Researcher: The target is a putative pterin-4-alpha-carbinolamine dehydratase from Alkaliphilus metalliredigens: MNNLAEKKCIPCSLGTPPLSSDEIKRYISQLHEEWKVINDHHLEREFKFKNFKEALSYTNVIGQLAEKEGHHPDMLLSWGKVKITLFTHKIDGLSESDFVFAAKVDKQQSE

The starting antibody Fv, numbered sequentially along each chain, is: VH: EVQLVESGGGLVQPGGSLKLSCAASGFTSNDPSVNWVRQAPGKGLEWVARIKSKSYLYDTYYADSVKDRFTISRDDSKNTAYLQMNNLKTEDTAVYYCARRDYSTDEDKDYWGQGTLVTVSS VL: QTVVTQEPSLTVSPGGTVTLTCGSSTGPLKPYNQVNWVQQKPGQAPRGLIGSVFQRYSGTPARFSGSLLGGKAALTLSGVQPEDEAEYYCLLRLYPGEVFGGGTKLTVL

The two are predicted to dock like this:
């Protein structure tokens, strides 16, 4: 079994089409079940914490992962929660790198 | 109200096979992951297998101790999950529980059945 | 291979306070790890108490609280009742699998 989390987040070229619905289904099946695909356009997942301090700390953990991978989610920090939204702006849709990043988040959550 | 009922346990000799069932009622809109967890007599809980929902293409996962001998499956039209257990060993003797965790909302939900006893003995 | 460690047994007086801990062999637990707590009374099926480290499930009494203490998950019972005598398991979700701790037998005397 190839581990999606061990792949590289590769930047998309201009003109690359977004993943098809079938491709999205195959990728989402490999992720934690709290990841949701919205309108075949983006991934999102919400993480809950007991207070703002823990949520802020986690935002920084994901930020460090984003800098390491060169692939950057939208992150919404609120009291006791962090919402992560992933898509590839250049193609206005989902690419493999969005799923690779989500898988790295899953792996980190397991370590 | 979600209710889980296991069945199919019994006495079997080493090398034999059994198929357990986990019938669910009370869920209508969600397609949960189903887990099997076992408890040997006088021992703690041990996770055995998981099958994901239809939305996640029914992907399956197994503990190393049962890999290649047990097969988890589900039939959503019957709201039932199954555990096919082949080449049973005496260390497989346990009460087998099914457990459901619903990831379709922002809430964690954890439902357990009452268990079915599997005894593997000569 | 991940090992999840819990105290084998603890004793507490009715009305007292006790804290059960749950440690991972892979290192300190963080708030973003998925840790659940399960109660099992003698002769009964397991019952979920707490998910995601701190979130009580519906029906879990308020005297149960979950937290992190010194890199371990902790289940604190404040104002312990006789019916709390049970075995308590922590569960680490190491996606895609799960690992239970060995369980803590809580005796209420």
């Amino acid at each position: 079994m190839n581990n999606l989390a061990e792949k590289k987040c590769i930047p998309c070229s201009l003109g690359t089409p977004p993943l098809s619905s079938d491709e999205i289904k195959r990728y989402i099946s490999q992720l934690h079940e709290e990841w949701k695909v919205i309108n075949d356009h983006h991934l999102e997942r919400e993480f809950k914490f007991k207070n703002f301090k823990e949520a802020l700390s986690y935002t920084n953990v994901i930020g460090q992962l984003a800098e390491k991978e060169g692939h950057h989610p939208d992150m919404l920090l609120s009291w006791g929660k962090v919402k992560i939204t992933l898509f590839t702006h250049k193609i206005d849709g989902l690419s493999e790198s969005d799923f690779v990043f989500a898988a790295k988040v899953d792996k980190q959550q397991s370590e | 109200e979600v209710q889980l009922v296991e069945s199919g346990g019994g006495l079997v000799q080493p090398g034999g096979s059994l198929k357990l069932s986990c019938a669910a009622s009370g869920f209508t809109s969600n397609d949960p992951s189903v887990n099997w967890v076992r408890q040997a007599p006088g021992k703690g809980l041990e996770w055995v297998a998981r099958i994901k929902s239809k939305s996640y293409l029914y992907d399956t996962y197994y503990a190393d101790s049962v890999k290649d001998r047990f097969t988890i499956s589900r039939d959503d039209s019957k709201n039932t999950a199954y555990l096919q257990m082949n080449n049973l060993k005496t260390e497989d003797t346990a009460v087998y529980y099914c457990a459901r965790r619903d990831y379709s909302t922002d809430e964690d939900k954890d439902y357990w059945g009452q268990g079915t006893l599997v005894t593997v003995s000569s | 291979q991940t090992v999840v460690t819990q105290e084998p047994s603890l004793t507490v007086s009715p009305g007292g306070t006790v804290t059960l801990t749950c440690g991972s062999s892979t290192g300190p637990l963080k708030p973003y790890n998925q840790v659940n707590w399960v109660q099992q009374k003698p002769g009964q099926a397991p019952r979920g108490l707490i998910g995601s480290v701190f979130q009580r499930y519906s029906g879990t009494p308020a005297r149960f609280s979950g937290s992190l203490l010194g890199g371990k998950a902790a289940l604190t019972l404040s104002g312990v009742q006789p019916e709390d005598e049970a075995e308590y398991y922590c569960l680490l979700r190491l996606y895609p699998g799960e690992v239970f701790g060995g369980g803590t037998k809580l005796t209420v005397l």

Modeller: None of these binders has been made or assayed; all structures and binding effects are predictions.

Researcher: Is light-chain Y95L likely to hurt the interaction with the target?

Modeller: Yes, it is predicted to hurt badly. The CDR-L3 tyrosine rests against target L31 and H32 and hydrogen-bonds to the L31 backbone, while its own backbone bonds to target S110. The leucine variant cannot be placed reliably, so its contacts are unknown. Tyrosine stays.

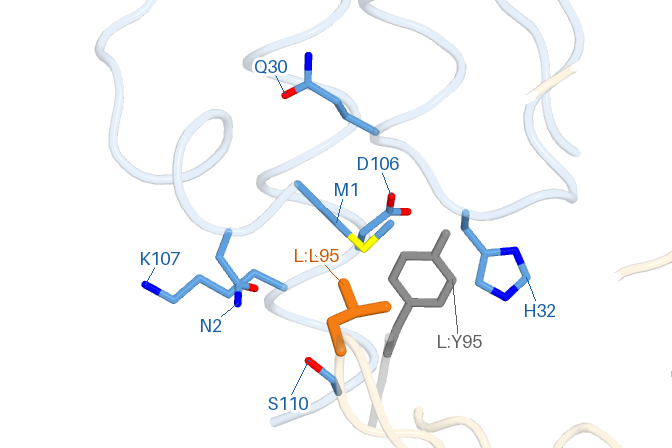
Light-chain Y95L near target Q30, H32 and S110, with the old side chain gray, the new one orange and target residues blue. In every panel, a dashed line is a polar contact in that particular model; only those that persist from model to model count as bonds in the text.

Researcher: Does heavy-chain Y103F damage the interface?

Modeller: No, predicted binding holds. The CDR-H3 tyrosine lies against target E33 and E34, whereas phenylalanine only grazes E34. The hydroxyl seems dispensable, but removing it brings no clear benefit, so the starting design remains the current lead.

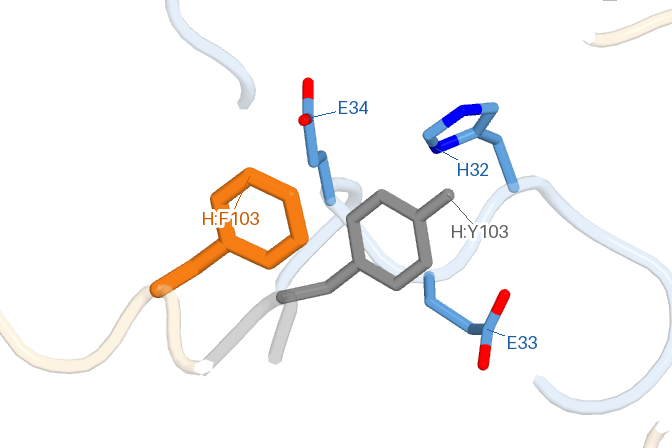
Heavy-chain Y103F beside target H32, E33 and E34.

Researcher: If I introduce light-chain R93H, what happens to binding?

Modeller: Predicted binding increases, making this the current lead. The CDR-L3 arginine forms a salt bridge with target E33, while histidine just brushes target Q109 and S110. Those contacts don't explain the gain; perhaps accommodating a long, positive side chain here costs more than the bridge returns.

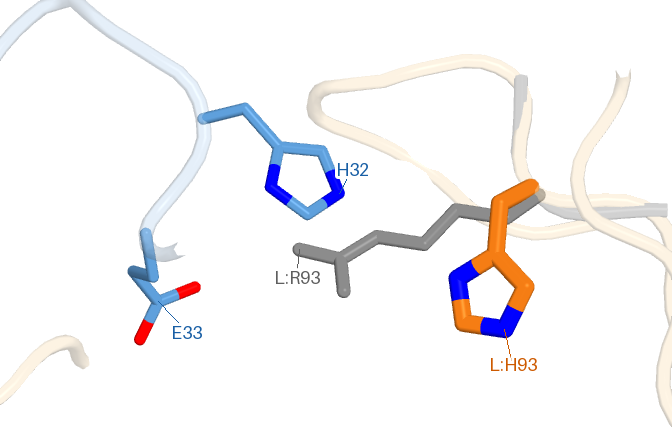
Light-chain R93H with target H32 and E33.

Researcher: Which direction does binding move with light-chain P31I?

Modeller: It stays about flat in the prediction. Both CDR-L1 side chains touch target F49, and isoleucine trades target E54 for S57 and Y58. This partly aromatic patch appears to accept either nonpolar residue. Proline is retained.

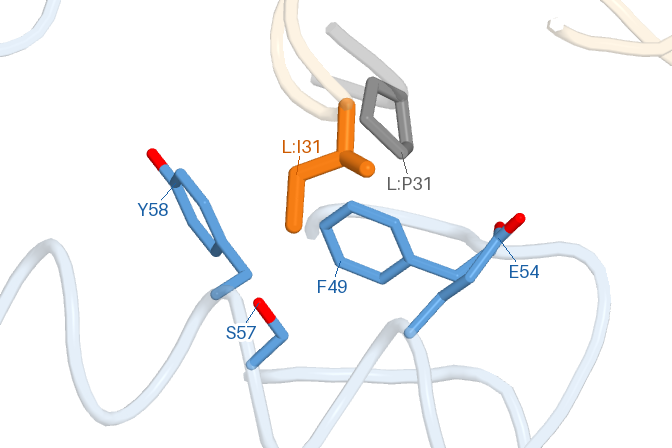
Light-chain P31I among target F49, E54, S57 and Y58.

Researcher: Is the variant with light-chain N33S and H93E a worse binder than the current lead?

Modeller: No, it is predicted to bind better, and both substitutions carry forward. Asparagine hydrogen-bonds to the backbone of target Q109 and E111, while serine only skims Q109. At light-chain 93, faint contacts with target Q109 and S110 become faint contacts with H32 and S110. Elsewhere, the light-chain G66 backbone gains a hydrogen bond to target K50. These shifts don't clearly explain the improvement, and neither substitution can be credited alone.

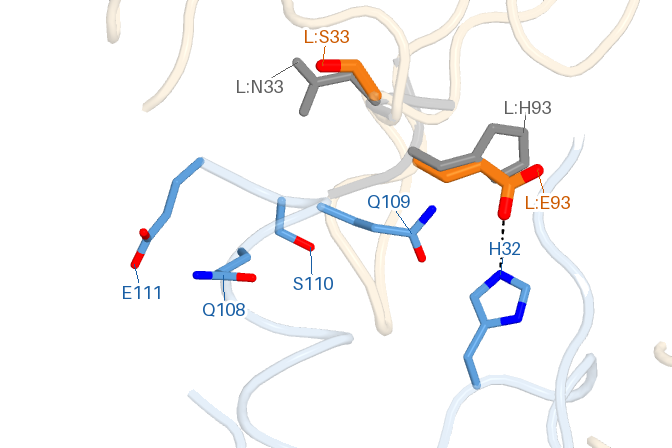
Light-chain N33S and H93E with target H32, Q109, S110 and E111.

Researcher: Are heavy-chain Y56N and L57Q likely to hurt the interaction?

Modeller: Yes, the predicted loss is large, so neither is kept. In CDR-H2, tyrosine covers target I28, S29 and E33 and hydrogen-bonds to K36 and the backbone of E33 and W35. Asparagine manages only glancing contacts. Glutamine keeps leucine's contacts with target K25 and S29 but loses R26. Poorer coverage of this helix and the following loop is a plausible cause, though the two effects cannot be separated.

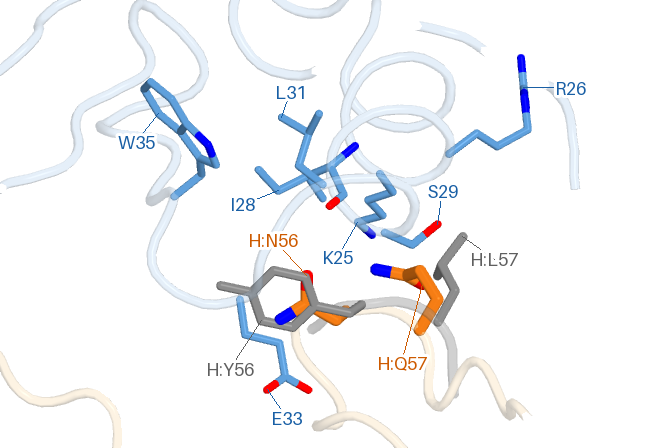
Heavy-chain Y56N and L57Q near target K25, R26, I28, S29 and E33.

Researcher: Does heavy-chain Y56L alone damage the interface?

Modeller: Probably; predicted binding seems to suffer, though with some doubt. Leucine still sits against target I28, S29 and E33 but makes none of tyrosine's hydrogen bonds. That suggests nonpolar bulk does only part of the job, and tyrosine stays.

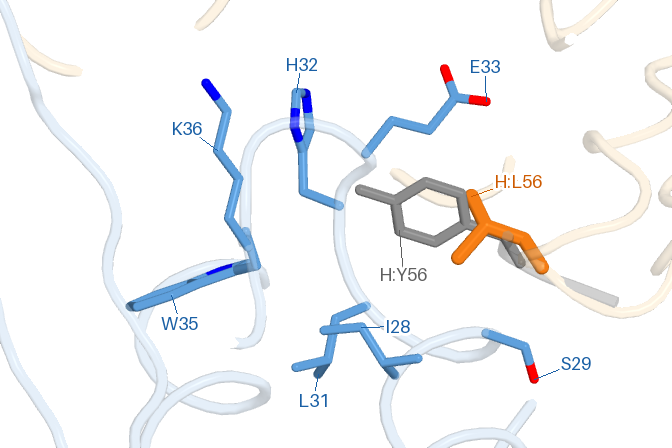
Heavy-chain Y56L with target I28, S29, E33, W35 and K36.

Researcher: What happens if I introduce light-chain Y95L into the current lead?

Modeller: Predicted binding decreases in this background too. Leucine touches target H32 and D106, giving up the L31 contact and the bond to S110. Light-chain F54 also loses contact with target K48 and F49. A branched side chain apparently fits less well than the flat ring, which is retained.

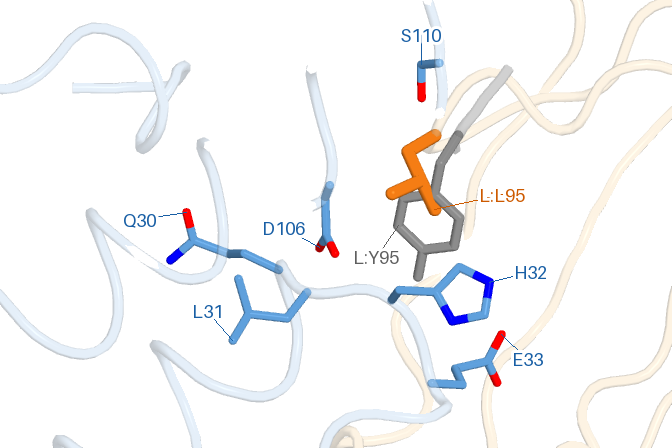
Light-chain Y95L beside target L31, H32, D106 and S110.

Researcher: Which way does binding move with light-chain Y95R?

Modeller: Sharply downward in the prediction, so it is dropped. Arginine keeps the contacts with target H32 and S110, adding a hydrogen bond to H32 and a salt bridge with E33, but loses L31. The new polar contacts seem unable to replace the ring's fit.

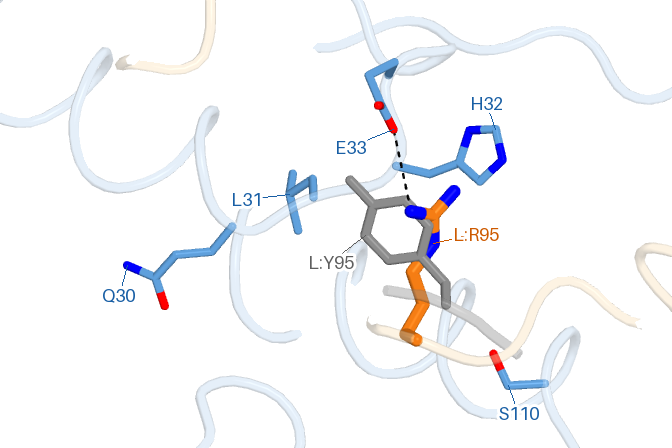
Light-chain Y95R with target L31, H32, E33 and S110.

Researcher: Is the binder worse than the current lead after heavy-chain S33T and S55T?

Modeller: No, it is expected to bind about the same. At heavy-chain 33, in CDR-H1, threonine turns a marginal contact with target E33 into a hydrogen bond. At 55, in CDR-H2, either residue scarcely reaches target I28. The added bond brings no evident net benefit, and both serines remain.

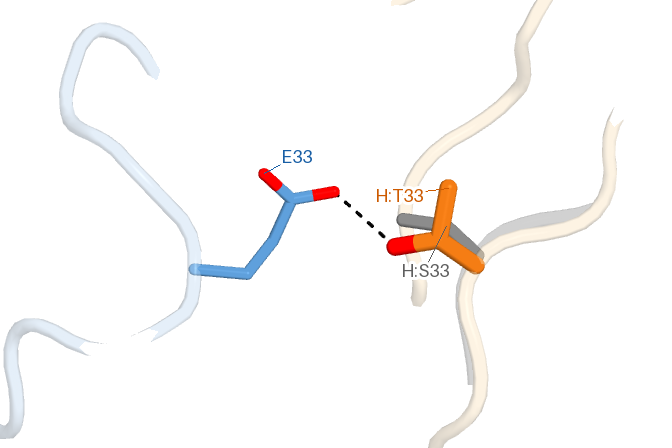
Heavy-chain S33T beside target E33.

Researcher: Is light-chain Q34S likely to hurt the interaction?

Modeller: No, the modelled interaction is about as strong. This CDR-L1 position loses its hydrogen bond to target H32 but still touches Q109, suggesting the bond is dispensable. The current lead is unchanged.

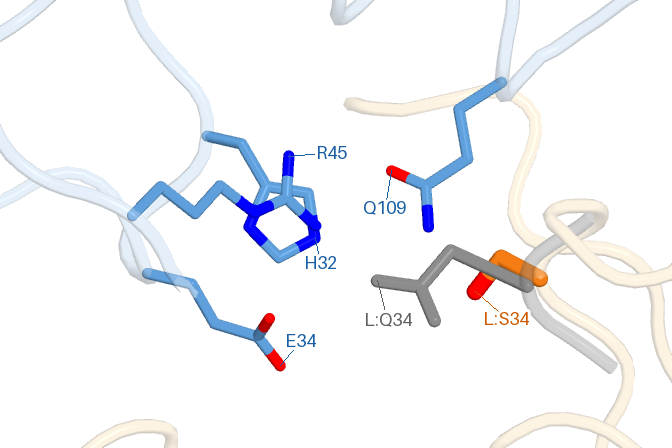
Light-chain Q34S near target H32 and Q109.

Researcher: Do heavy-chain K52R and Y56H damage the interface?

Modeller: Yes, predicted binding suffers greatly, and both are discarded. Arginine preserves lysine's hydrogen bonds to the backbone of target S29 and L31 and adds a salt bridge with E33. Histidine bonds to the backbone of target I28 and L31, replacing tyrosine's bonds to E33, W35 and K36. Losing those would fit the earlier heavy-chain 56 results, but the bulkier arginine may also contribute.

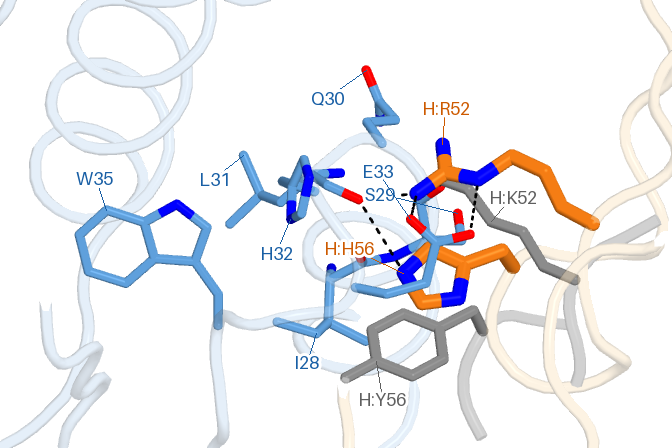
Heavy-chain K52R and Y56H with target I28, S29, L31, E33 and W35.

Researcher: Suppose I introduce light-chain Q34K. What happens to binding?

Modeller: Predicted binding stays put. Lysine keeps the contact with target Q109 and exchanges the H32 hydrogen bond for a salt bridge with target E34, but also approaches the positive target R45. Attraction and repulsion may cancel. Glutamine stays.

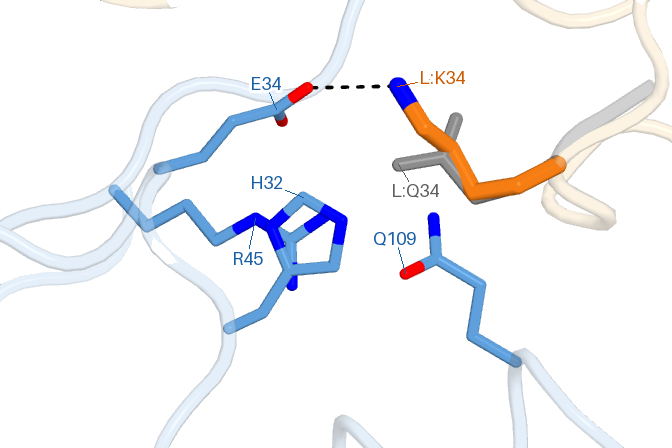
Light-chain Q34K among target H32, E34, R45 and Q109.

Researcher: Which direction does binding move with heavy-chain D106Y?

Modeller: Far downward, as computed. The CDR-H3 aspartate forms a salt bridge with target K48. Tyrosine instead lies against target E46 and K48 and makes hydrogen bonds involving backbone atoms, while light-chain F54 loses target K48 and F49. A small acid seems to suit this spot better than a large ring, so aspartate remains.

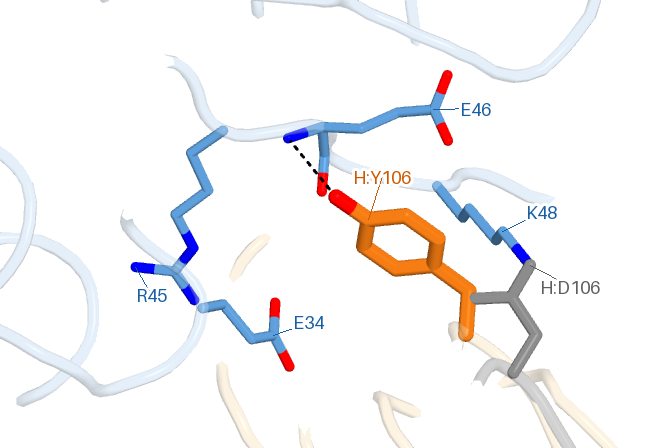
Heavy-chain D106Y beside target E46 and K48.

Researcher: Does heavy-chain K52S make a worse binder than the current lead?

Modeller: Yes, it is predicted to bind far worse. Lysine hydrogen-bonds to the backbone of target S29 and L31 and leans against E33. No dependable binding geometry emerges for the variant, but serine is presumably too short to reach those carbonyls near the helix end. Lysine is kept.

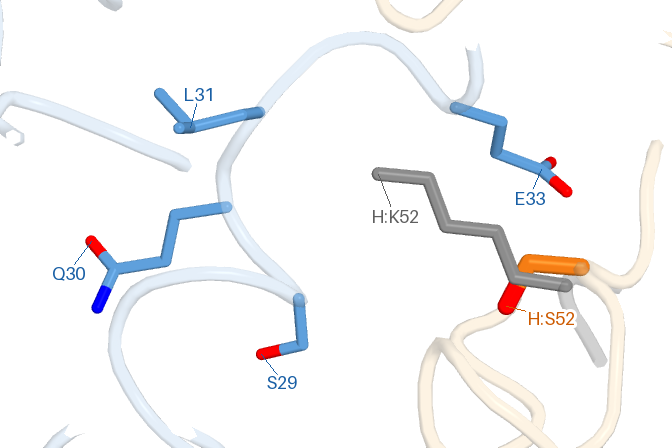
Heavy-chain K52S with target S29, L31 and E33.

Researcher: Is heavy-chain K109S likely to hurt the interaction?

Modeller: Yes, it is expected to weaken it. This CDR-H3 lysine forms a salt bridge with target E34, whereas serine makes no consistent contact. The bridge from heavy-chain D106 to target K48 also disappears. Lost charge pairing plausibly explains the decline, and lysine stays.

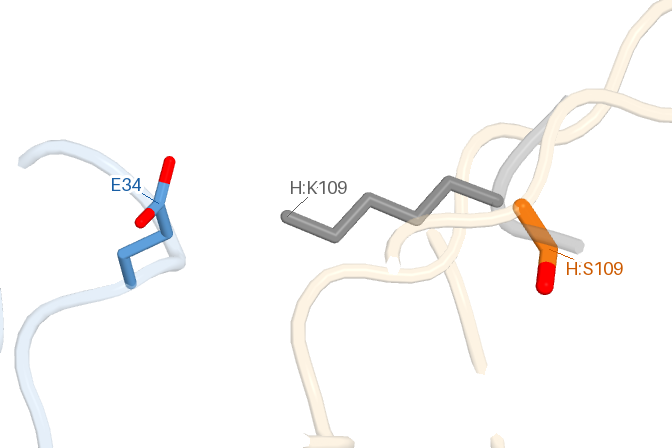
Heavy-chain K109S near target E34.

Researcher: Does light-chain Y95Q damage the interface?

Modeller: Yes, modelled binding suffers, so tyrosine remains. Glutamine keeps the backbone bond to target S110 and bonds to the Q30 backbone, but no longer rests against L31 and H32. Light-chain F54 also loses target K48, F49 and K50. As with leucine and arginine, the missing ring looks like the problem.

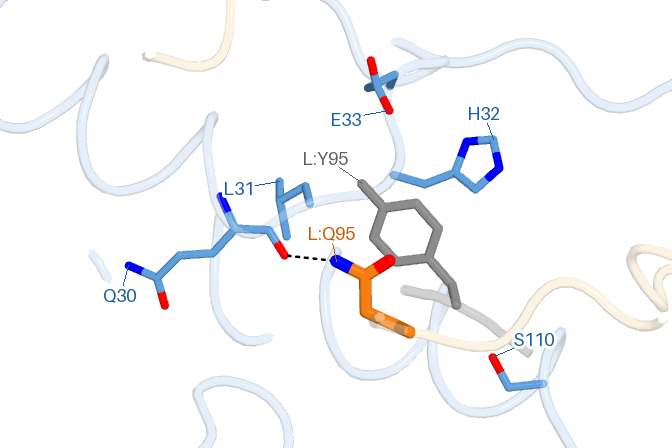
Light-chain Y95Q with target Q30, L31, H32 and S110.

Researcher: If I introduce heavy-chain D59T, what happens to binding?

Modeller: Predicted binding increases, and this becomes the current lead. The CDR-H2 aspartate hydrogen-bonds to target S29, which threonine only brushes. The contacts don't account for the gain, though a neutral side chain may be easier to shield from water than a charged one.

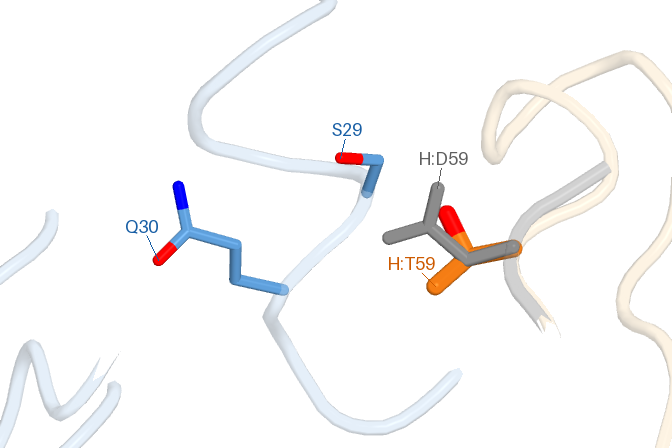
Heavy-chain D59T beside target S29 and Q30.

Researcher: Which design ranks best overall?

Modeller: The one carrying heavy-chain D59T with light-chain N33S and R93E, the latter by way of histidine. It is predicted to bind far better than the start, with a confidently modelled interface: VH: EVQLVESGGGLVQPGGSLKLSCAASGFTSNDPSVNWVRQAPGKGLEWVARIKSKSYLYTTYYADSVKDRFTISRDDSKNTAYLQMNNLKTEDTAVYYCARRDYSTDEDKDYWGQGTLVTVSS VL: QTVVTQEPSLTVSPGGTVTLTCGSSTGPLKPYSQVNWVQQKPGQAPRGLIGSVFQRYSGTPARFSGSLLGGKAALTLSGVQPEDEAEYYCLLELYPGEVFGGGTKLTVL

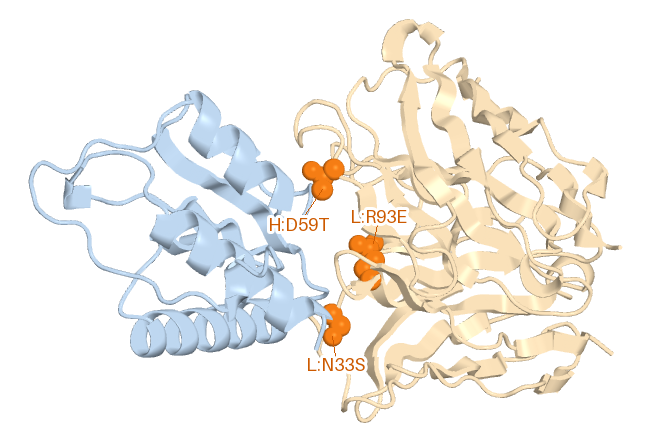
The whole final complex, with the target pale blue, the binder pale orange and side chains that differ from the start as orange spheres.

Researcher: What does this target want from a binder?

Modeller: The predictions favor a close fit around target I28 through K36. That means lysine at heavy-chain 52 to reach the target backbone, tyrosine at light-chain 95 to cover target L31 and H32, and probably tyrosine at heavy-chain 56 for both bulk and hydrogen bonding. They also favor complementary charges in CDR-H3, pairing heavy-chain D106 with target K48 and heavy-chain K109 with target E34.

Threonine is preferred over aspartate at heavy-chain 59. At light-chain 93, histidine outranks arginine, and glutamate does better still when accompanied by light-chain S33; in the final model, that glutamate hydrogen-bonds to target H32. Light-chain 31 and 34 and heavy-chain 33, 55 and 103 tolerate the substitutions tried.

The predictions argue against shortening the two lysines, replacing the tyrosines at heavy-chain 56 and light-chain 95, or putting a bulky ring at heavy-chain 106. They also discourage chasing a salt bridge to target E33 with arginine, since each design with such a bridge at the substituted position ranks below its counterpart without it.